# Mutating an antibody Fv against a YheU family protein

The target is a YheU family protein from Gammaproteobacteria, possibly a single domain of it. Its site spans helices, strands and a loop joining those strands.

Target sequence: MEVPAANLAPETLRAIIESYIVREGTDYGEADYSLDNKVDQVKRQLERGEVLLMWDEVLESCNLITKAQWQRYLAESKAE

Starting antibody Fv: VH: QITLKESGPTLVKPTQTLTLTCTFSGFSLSTIFAGVSWIRQPPGKALEWLASIDWEDDISYNPSLKSRLTVTKDTSKNQVVLTMTNMDPVDTATYYCARDTHMIFAYWGQGTLVTVSS VL: DIQMTQSPSSLSTSVGDRVTITCRASQDVVFMLAWYQQKPGKAPKLLIYDASKLFSGVASRFSGSGSGTDFTFTISSLQPEDVATYFCQQYLYSPTTFGQGTKLEIK

The predicted pose of the binder on its target:
């Protein structure tokens, strides 16, 4: 279930984005980019719909996926 | 509501192949973020992650054991199967399957003790 | 592989006491660390993830802190049902690895 980013406190959204950046490891991996710059890039991707904020039912919290991952998920669900 | 249960042999002879089945309910592997992992624990020792399969059909293996491990799934039966070849007495352990999100193991099966001996 | 070293190996203390267990990673794992409770003959139970986030349904006396290589798990007031082995897990680098555990007993 997609969650609007505006529903989250700014510090909560930032924590989710930081977890995503660290977990992905290579997402914006240029050596001269600060964490603040990487967070800003992900925020812009959220605004453009390139990354989506989704509910994780196991952790009862939000996580990020790419639009491509979401579109593949939807296609696979319909094929079933 | 989420449950997992390991099934398979509890006694295996050295060199044999172990096959364990994880049967789960309350979720499907097509659930976003869902993953299922196999983890073992030798008696009195630390947990060791073996392998995982996730909602994107990405499979990963512990590199130290990769040549011996195979994970497959049957989505229609809500099952994940672990195969481990060339069993040795040092592989004696309790084997768990667990539901994870990004390798955080929130729900575990009860585990099954597998003893490898002559 | 990332080595996870816990301290102490065992601990005996009284009901109501504050308990502190530490976990050290051999490399920087940022905040990708979880804490589990395991009772004899039972599967592990997730308590804390991402260093400090309390898992759903877990008592508030459990907490975690730290980042990088040094992490701390705290029970604010030990209860009789908290007798167990506690261990940490890093999940930044593959393979995910676990600490050897800290056995907690009541005097």
């Amino acid at each position: 279930m997609e969650v609007p980013a505006a529903n989250l406190a700014p510090e909560t959204l930032r924590a989710i984005i930081e977890s995503y950046i660290v977990r992905e490891g290579t997402d914006y991996g240029e050596a001269d980019y600060s964490l603040d710059n990487k967070v800003d890039q992900v925020k812009r991707q959220l605004e453009r719909g390139e990354v989506l904020l989704m509910w994780d039912e196991v952790l009862e919290s939000c996580n990020l996926i790419t639009k491509a991952q979401w579109q593949r998920y939807l296609a696979e669900s319909k094929a079933e | 509501q989420i449950t997992l249960k390991e099934s398979g042999p509890t006694l295996v002879k050295p060199t044999q192949t172990l096959t364990l089945t994880c049967t789960f309910s309350g979720f499907s592997l097509s659930t976003i973020f869902a993953g299922v992992s196999w983890i073992r624990q030798p008696p009195g020792k630390a947990l060791e992650w073996l392998a995982s399969i996730d909602w994107e059909d990405d499979i990963s293996y512990n590199p130290s054991l990769k040549s011996r491990l195979t994970v497959t799934k049957d989505t229609s039966k809500n099952q994940v199967v672990l195969t481990m070849t060339n069993m040795d007495p040092v592989d004696t352990a309790t084997y768990y399957c667990a539901r994870d999100t990004h390798m955080i193991f929130a729900y575990w099966g009860q585990g099954t003790l597998v003893t490898v001996s002559s | 592989d990332i080595q996870m070293t816990q301290s102490p190996s065992s601990l005996s203390t009284s009901v109501g006491d504050r308990v502190t267990i530490t976990c050290r990673a051999s490399q920087d794992v940022v905040f990708m660390l979880a804490w589990y409770q395991q009772k004899p003959g039972k599967a592990p139970k997730l308590l804390i993830y991402d260093a400090s986030k309390l898992f759903s349904g877990v008592a508030s006396r459990f907490s975690g802190s730290g980042s990088g290589t040094d992490f701390t798990f705290t029970i604010s007031s030990l209860q009789p049902e908290d007798v167990a082995t506690y261990f940490c897990q890093q999940y930044l680098y593959s393979p995910t690895t676990f600490g050897q555990g800290t056995k907690l007993e009541i005097k």

Numbering runs sequentially along each chain, without an antibody numbering scheme. All structures and binding effects here are computed predictions, not laboratory measurements.

## Heavy-chain I32T + light-chain F55M

What happens with threonine in CDR-H1 and methionine in CDR-L2?

Prediction: The variant is far inferior to the starting design by the score. Originally, heavy-chain Ile32 nestles among target Met54, Ile65, Trp70 and Tyr73, while light-chain Phe55 meets target Leu59. The variant cannot be placed reliably. A small polar residue may suit that hydrophobic patch poorly, but neither mutation is isolated.

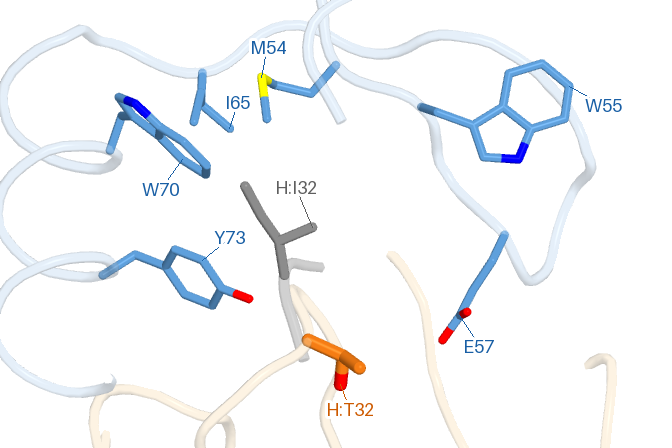
Heavy-chain I32T, laid onto the earlier pose near target Met54, Ile65, Trp70 and Tyr73, with the old side chain gray, the new orange and the target blue. Only one of the repeated predictions is pictured each time, with dashes for its possible hydrogen bonds; the text follows the consensus of the predictions, so the two can differ.

## Heavy-chain T101R

How does arginine compare with threonine in CDR-H3?

Prediction: By the score, it is far inferior. Heavy-chain Thr101 hydrogen-bonds to target Asp56 and touches target Leu59, whereas arginine yields no dependable pose. Although its charge complements aspartate, it is probably too long for this spot.

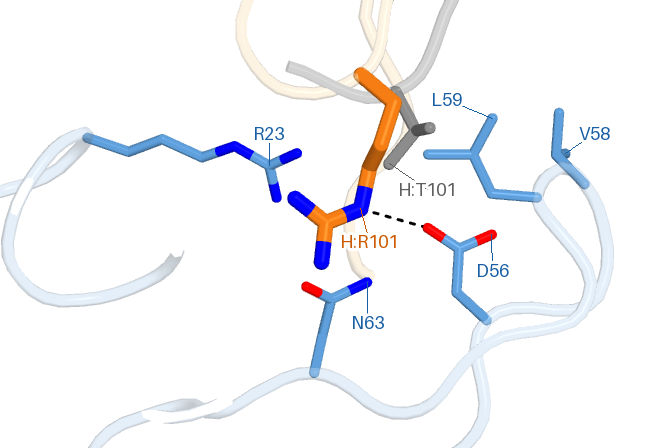
Heavy-chain T101R beside target Asp56, Val58 and Leu59.

## Light-chain F55L

What does exchanging this CDR-L2 ring for leucine do?

Prediction: The score is about level, so the starting design stays. Both side chains rest against target Leu59, suggesting that a nonpolar contact suffices without a ring. Elsewhere, light-chain Asp50 gains a hydrogen bond to target Ser19.

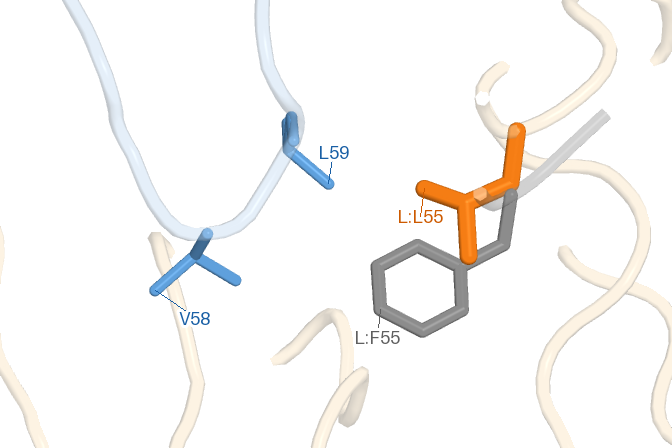
Light-chain F55L beside target Val58 and Leu59.

## Heavy-chain I32L

What follows from moving a side-chain branch in CDR-H1?

Prediction: This variant is superior by the score and becomes the best design so far. Leucine keeps target Met54, Trp70 and Tyr73 as neighbors but leaves Ile65. Heavy-chain Thr101 reaches target Val58, and light-chain Asp50 hydrogen-bonds to target Ser19, while heavy-chain Glu56 loses its bond to target Gln69. Leucine's shape may let the interface settle more comfortably.

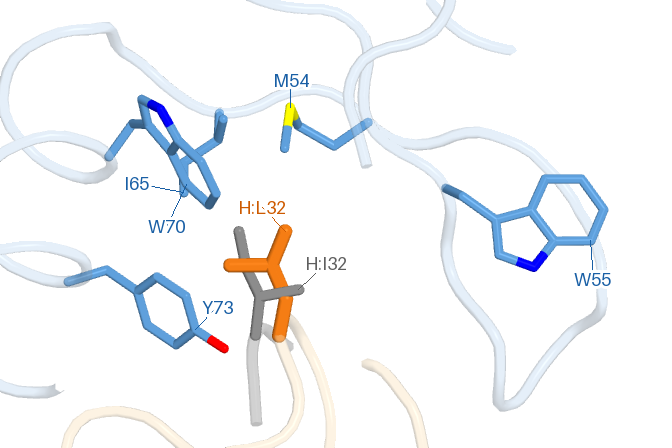
Heavy-chain I32L among target Met54, Ile65, Trp70 and Tyr73.

## Heavy-chain H102L + light-chain Y91H

What if CDR-H3 gives up a histidine and CDR-L3 acquires one?

Prediction: The pair is inferior by the score. Heavy-chain His102 hydrogen-bonds to target Arg23; leucine keeps the contact but cannot make that bond. Light-chain His91 only grazes the same arginine, where tyrosine had no steady contact. A new salt bridge from light-chain Asp50 to target Arg23 apparently does not compensate, and heavy-chain Thr31 and Phe33 also lose contacts.

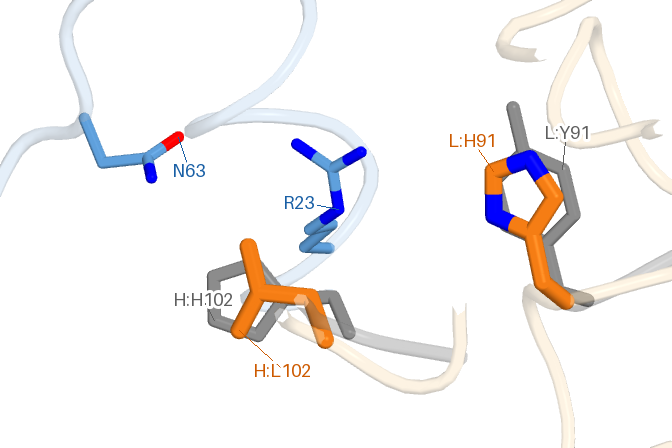
Heavy-chain H102L + light-chain Y91H near target Arg23 and Asn63.

## Heavy-chain H102F + A106V

How do two more hydrophobic residues fare in CDR-H3?

Prediction: Together they are superior by the score, and both carry forward. Heavy-chain Phe102 lies against target Arg23 without histidine's hydrogen bond, and heavy-chain Val106 presses on target Val58, which alanine scarcely reached. Heavy-chain Arg99 loses its salt bridge to target Glu57. An aromatic face beside arginine or fuller nonpolar packing could explain the gain, but their shares are unknown.

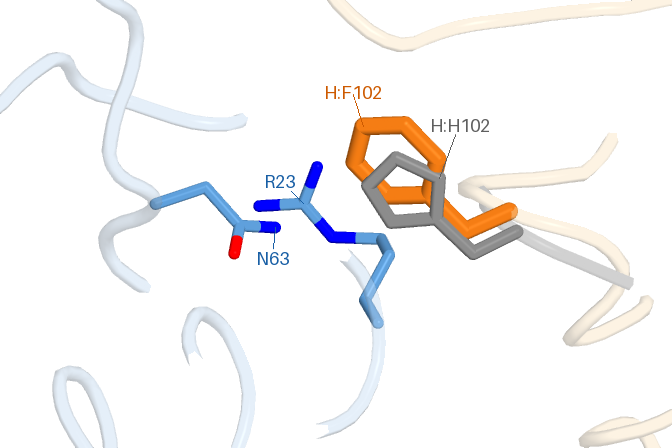
Heavy-chain H102F beside target Arg23 and Asn63.

## Light-chain L33V

Does shortening this CDR-L1 residue matter?

Prediction: The score is essentially unchanged, and the mutation is not kept. Neither leucine nor valine makes steady contact with the target, which fits the neutral result.

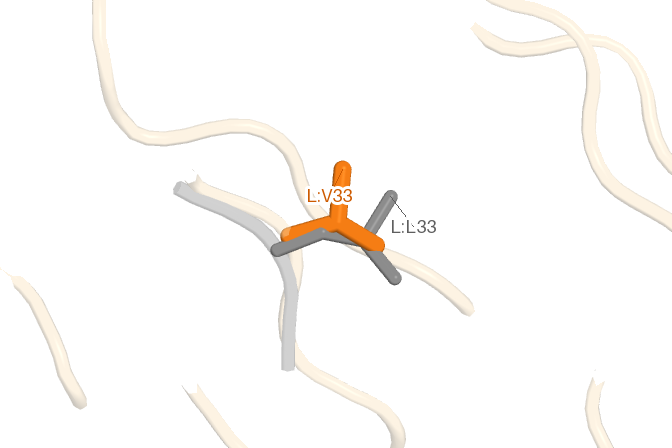
Light-chain L33V, with no target residue close enough to draw.

## Heavy-chain T101K + light-chain K53R

What comes of lysine in CDR-H3 with arginine in CDR-L2?

Prediction: The score marks this variant as far inferior. Beforehand, heavy-chain Thr101 hydrogen-bonds to target Asp56, and light-chain Lys53 brushes target Ala15, Ile16 and Ser19. Afterward, the pose is uncertain. The resemblance to heavy-chain T101R points to the long, positive lysine, though the light-chain mutation may contribute.

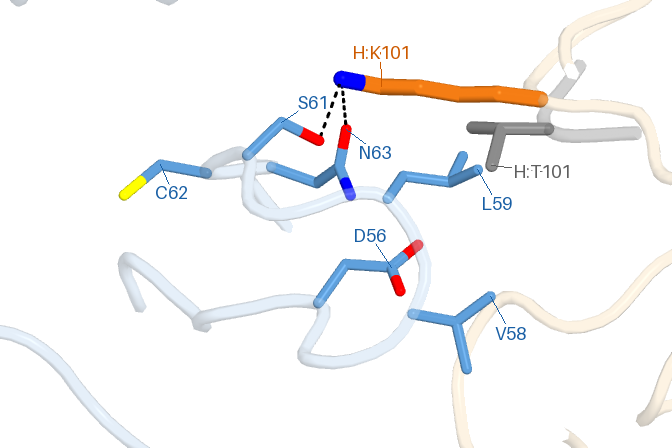
Heavy-chain T101K near target Asp56, Val58, Leu59 and Asn63.

## Heavy-chain L32I

What happens when isoleucine returns to CDR-H1?

Prediction: The reversal is inferior by the score. In this comparison both isomers touch target Met54, Ile65, Trp70 and Tyr73, and heavy-chain Arg99 even regains its salt bridge to target Glu57. The contacts do not explain the preference for leucine.

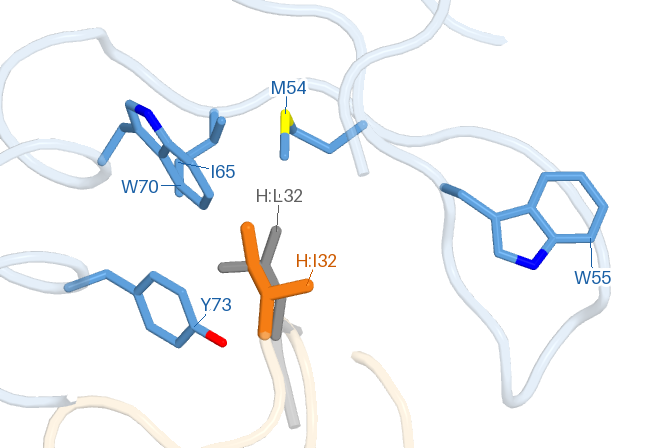
Heavy-chain L32I among target Met54, Ile65, Trp70 and Tyr73.

## Light-chain V30L

What does one extra carbon do here in CDR-L1?

Prediction: Leucine proves far inferior by the score. Both residues lean on target Val22, so no lost contact accounts for the drop. Crowding against the target helix is one possibility.

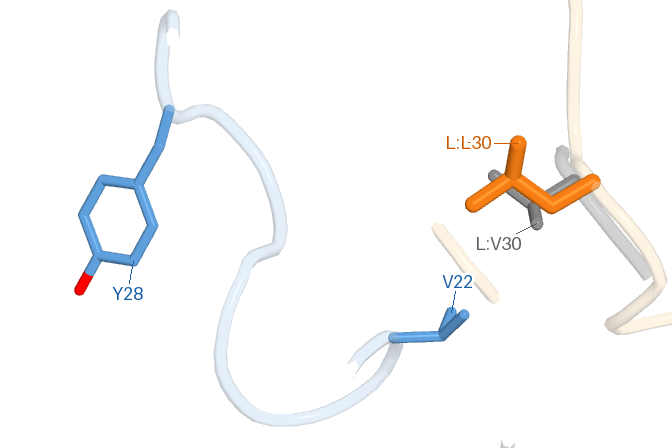
Light-chain V30L near target Val22 and Tyr28.

## Heavy-chain L32I + F102L

How does isoleucine in CDR-H1 combine with leucine in CDR-H3?

Prediction: By the score, the combination is far inferior. Both positions keep their target neighbors, and CDR-H3 gains contacts with target Leu59. However, two hydrogen bonds disappear: a backbone bond between heavy-chain Ser30 and target Tyr73, and that between light-chain Asp50 and target Ser19. The drop exceeds that of L32I alone, suggesting that the ring matters too.

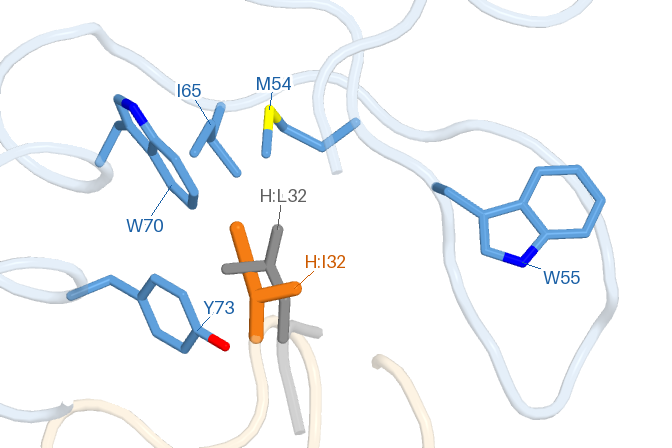
Heavy-chain L32I beside target Met54, Ile65, Trp70 and Tyr73.

## Light-chain F31E

What if glutamate replaces the phenylalanine of CDR-L1?

Prediction: The result is far inferior by the score. Light-chain Phe31 covers target Glu18, Ser19 and Val22, while glutamate makes no lasting contact. Lost packing along the helix is a likely cause, perhaps compounded by repulsion from target Glu18.

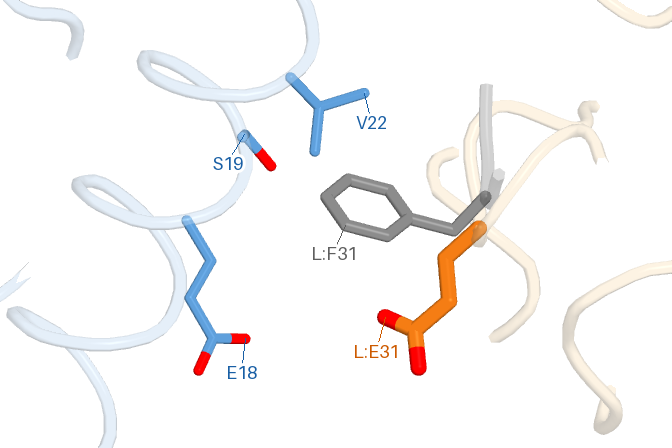
Light-chain F31E beside target Glu18, Ser19 and Val22.

## Heavy-chain R99I

What if isoleucine replaces the arginine of CDR-H3?

Prediction: Superior by the score, this variant becomes the best design so far. Both residues contact target Val58, and the arginine already lacks its salt bridge. A compact hydrophobic group plausibly suits valine better than an unpaired charge does. Meanwhile, target Leu59 gains contact with heavy-chain Thr101 and loses it with heavy-chain Ile104.

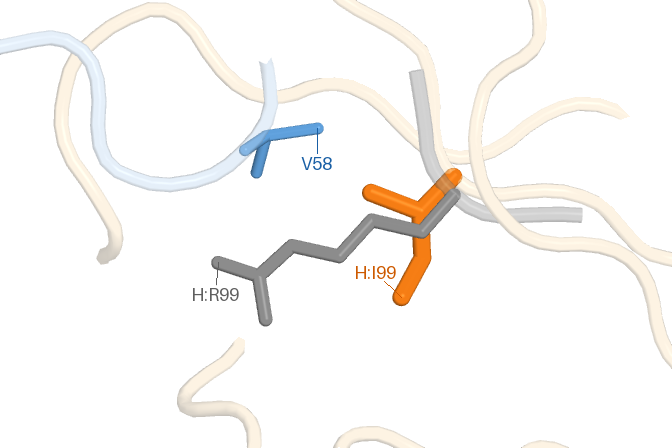
Heavy-chain R99I beside target Val58.

## Light-chain F55E

How does a negative charge fare at this CDR-L2 position?

Prediction: Glutamate is inferior by the score. It hardly reaches target Leu59, which phenylalanine covers, although heavy-chain Ile104 regains contact there. Since leucine was tolerated earlier, the loss of hydrophobic character seems more important than the loss of the ring.

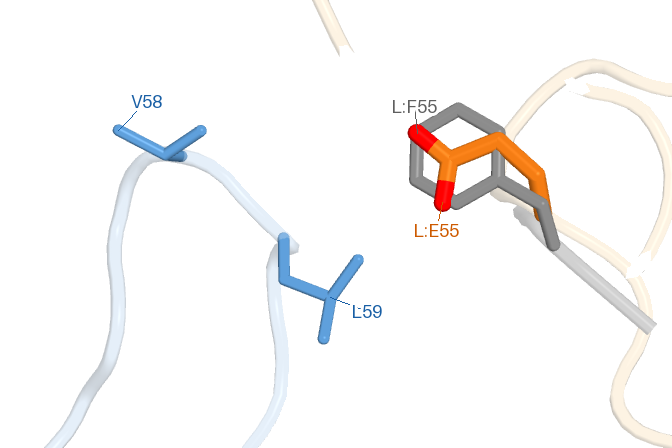
Light-chain F55E near target Val58 and Leu59.

## Heavy-chain I99Y + light-chain M32V

What results from enlarging a CDR-H3 residue while shortening one in CDR-L1?

Prediction: This pair comes out far inferior by the score. Heavy-chain Tyr99 still meets target Val58. Light-chain Met32 spans target Val22 and Arg23, but valine only skims the former. Heavy-chain Thr31, Phe33 and Trp55 also shed contacts. Either valine's short reach or tyrosine's bulk could be responsible.

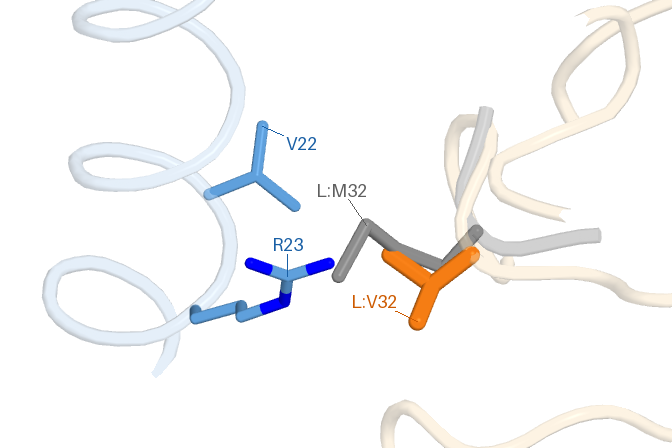
Light-chain M32V beside target Val22 and Arg23.

## Heavy-chain L32I + light-chain L33V

How do these two previously separate mutations behave together?

Prediction: They are far inferior by the score. Heavy-chain Leu32 sits against target Met54, Trp70 and Tyr73, but isoleucine meets target Val58 instead, implying a shifted pose. Light-chain residue 33 still has no steady target contact. Neither mutation alone produced this move earlier, so the combination or the newer background may underlie it.

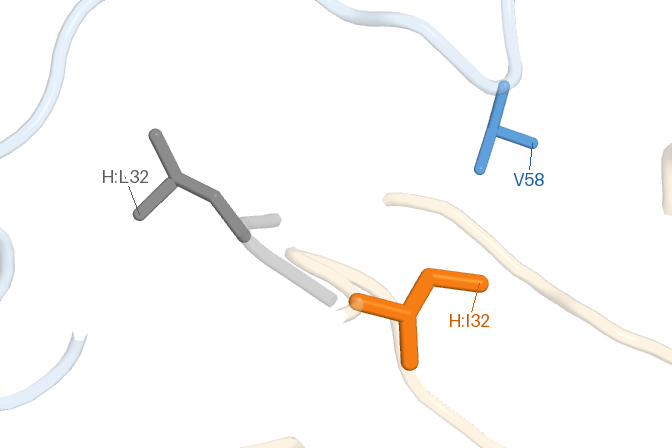
Heavy-chain L32I near target Val58, with the old binder laid onto the new pose.

## Heavy-chain F102L

What does leucine do at this CDR-H3 position on its own?

Prediction: It is inferior by the score, so phenylalanine stays. The ring touches target Arg23 and Asn63, whereas leucine reaches only the arginine. A broad aromatic face probably spans the two better and may interact favorably with arginine's positive charge.

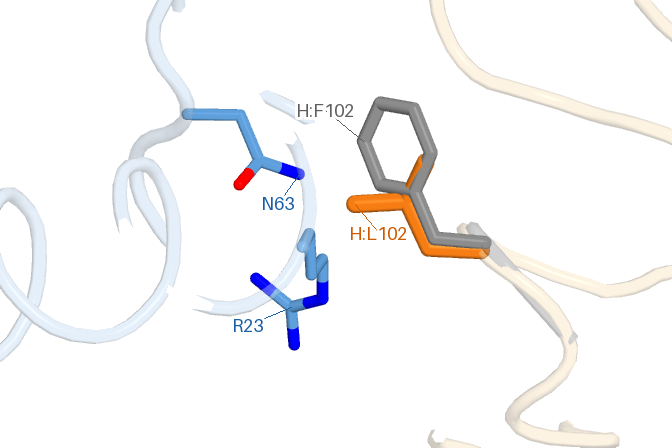
Heavy-chain F102L beside target Arg23 and Asn63.

## Heavy-chain I32L + R99I + H102F + A106V

The best design overall carries these four heavy-chain mutations and the original light chain. It is far superior to the starting design by the score, and its interface is predicted with confidence.

Final sequence: VH: QITLKESGPTLVKPTQTLTLTCTFSGFSLSTLFAGVSWIRQPPGKALEWLASIDWEDDISYNPSLKSRLTVTKDTSKNQVVLTMTNMDPVDTATYYCAIDTFMIFVYWGQGTLVTVSS VL: DIQMTQSPSSLSTSVGDRVTITCRASQDVVFMLAWYQQKPGKAPKLLIYDASKLFSGVASRFSGSGSGTDFTFTISSLQPEDVATYFCQQYLYSPTTFGQGTKLEIK

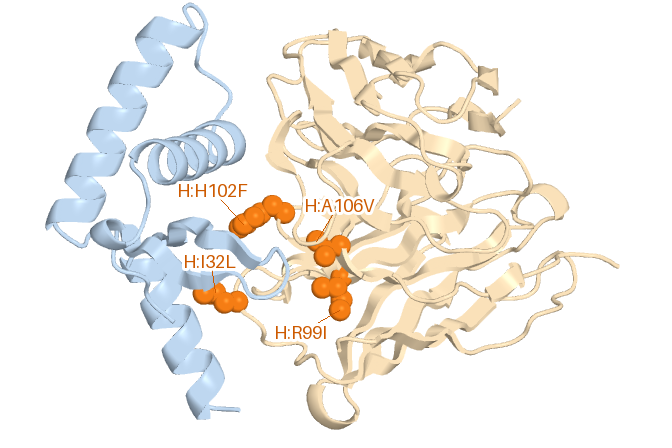
The whole final complex, with the target pale blue, the binder pale orange and the side chains that differ from the start as orange spheres.

## What does this target want from a binder?

The predictions favor closely fitted, mostly nonpolar side chains on three surfaces. At the patch formed by target Met54, Trp70 and Tyr73, they prefer leucine to isoleucine at heavy-chain position 32. Heavy-chain Phe33 and Trp55 cover the adjoining strand surface, though neither is varied.

Around target Asp56, Val58 and Leu59, they favor a small hydrogen-bonding threonine at heavy-chain 101, isoleucine at heavy-chain 99, and phenylalanine or leucine at light-chain 55. Heavy-chain Val106 adds packing, but its benefit is seen only together with heavy-chain Phe102.

Along the helix bearing target Val22 and Arg23, they favor phenylalanine at heavy-chain 102 and the original light-chain Val30, Phe31 and Met32.

The predictions argue against long positive residues at heavy-chain 101, glutamate at light-chain 31 or 55, and leucine at light-chain 30 or heavy-chain 102. Hydrophobicity alone is therefore an incomplete guide, since even a moved branch or one extra carbon can weaken predicted binding.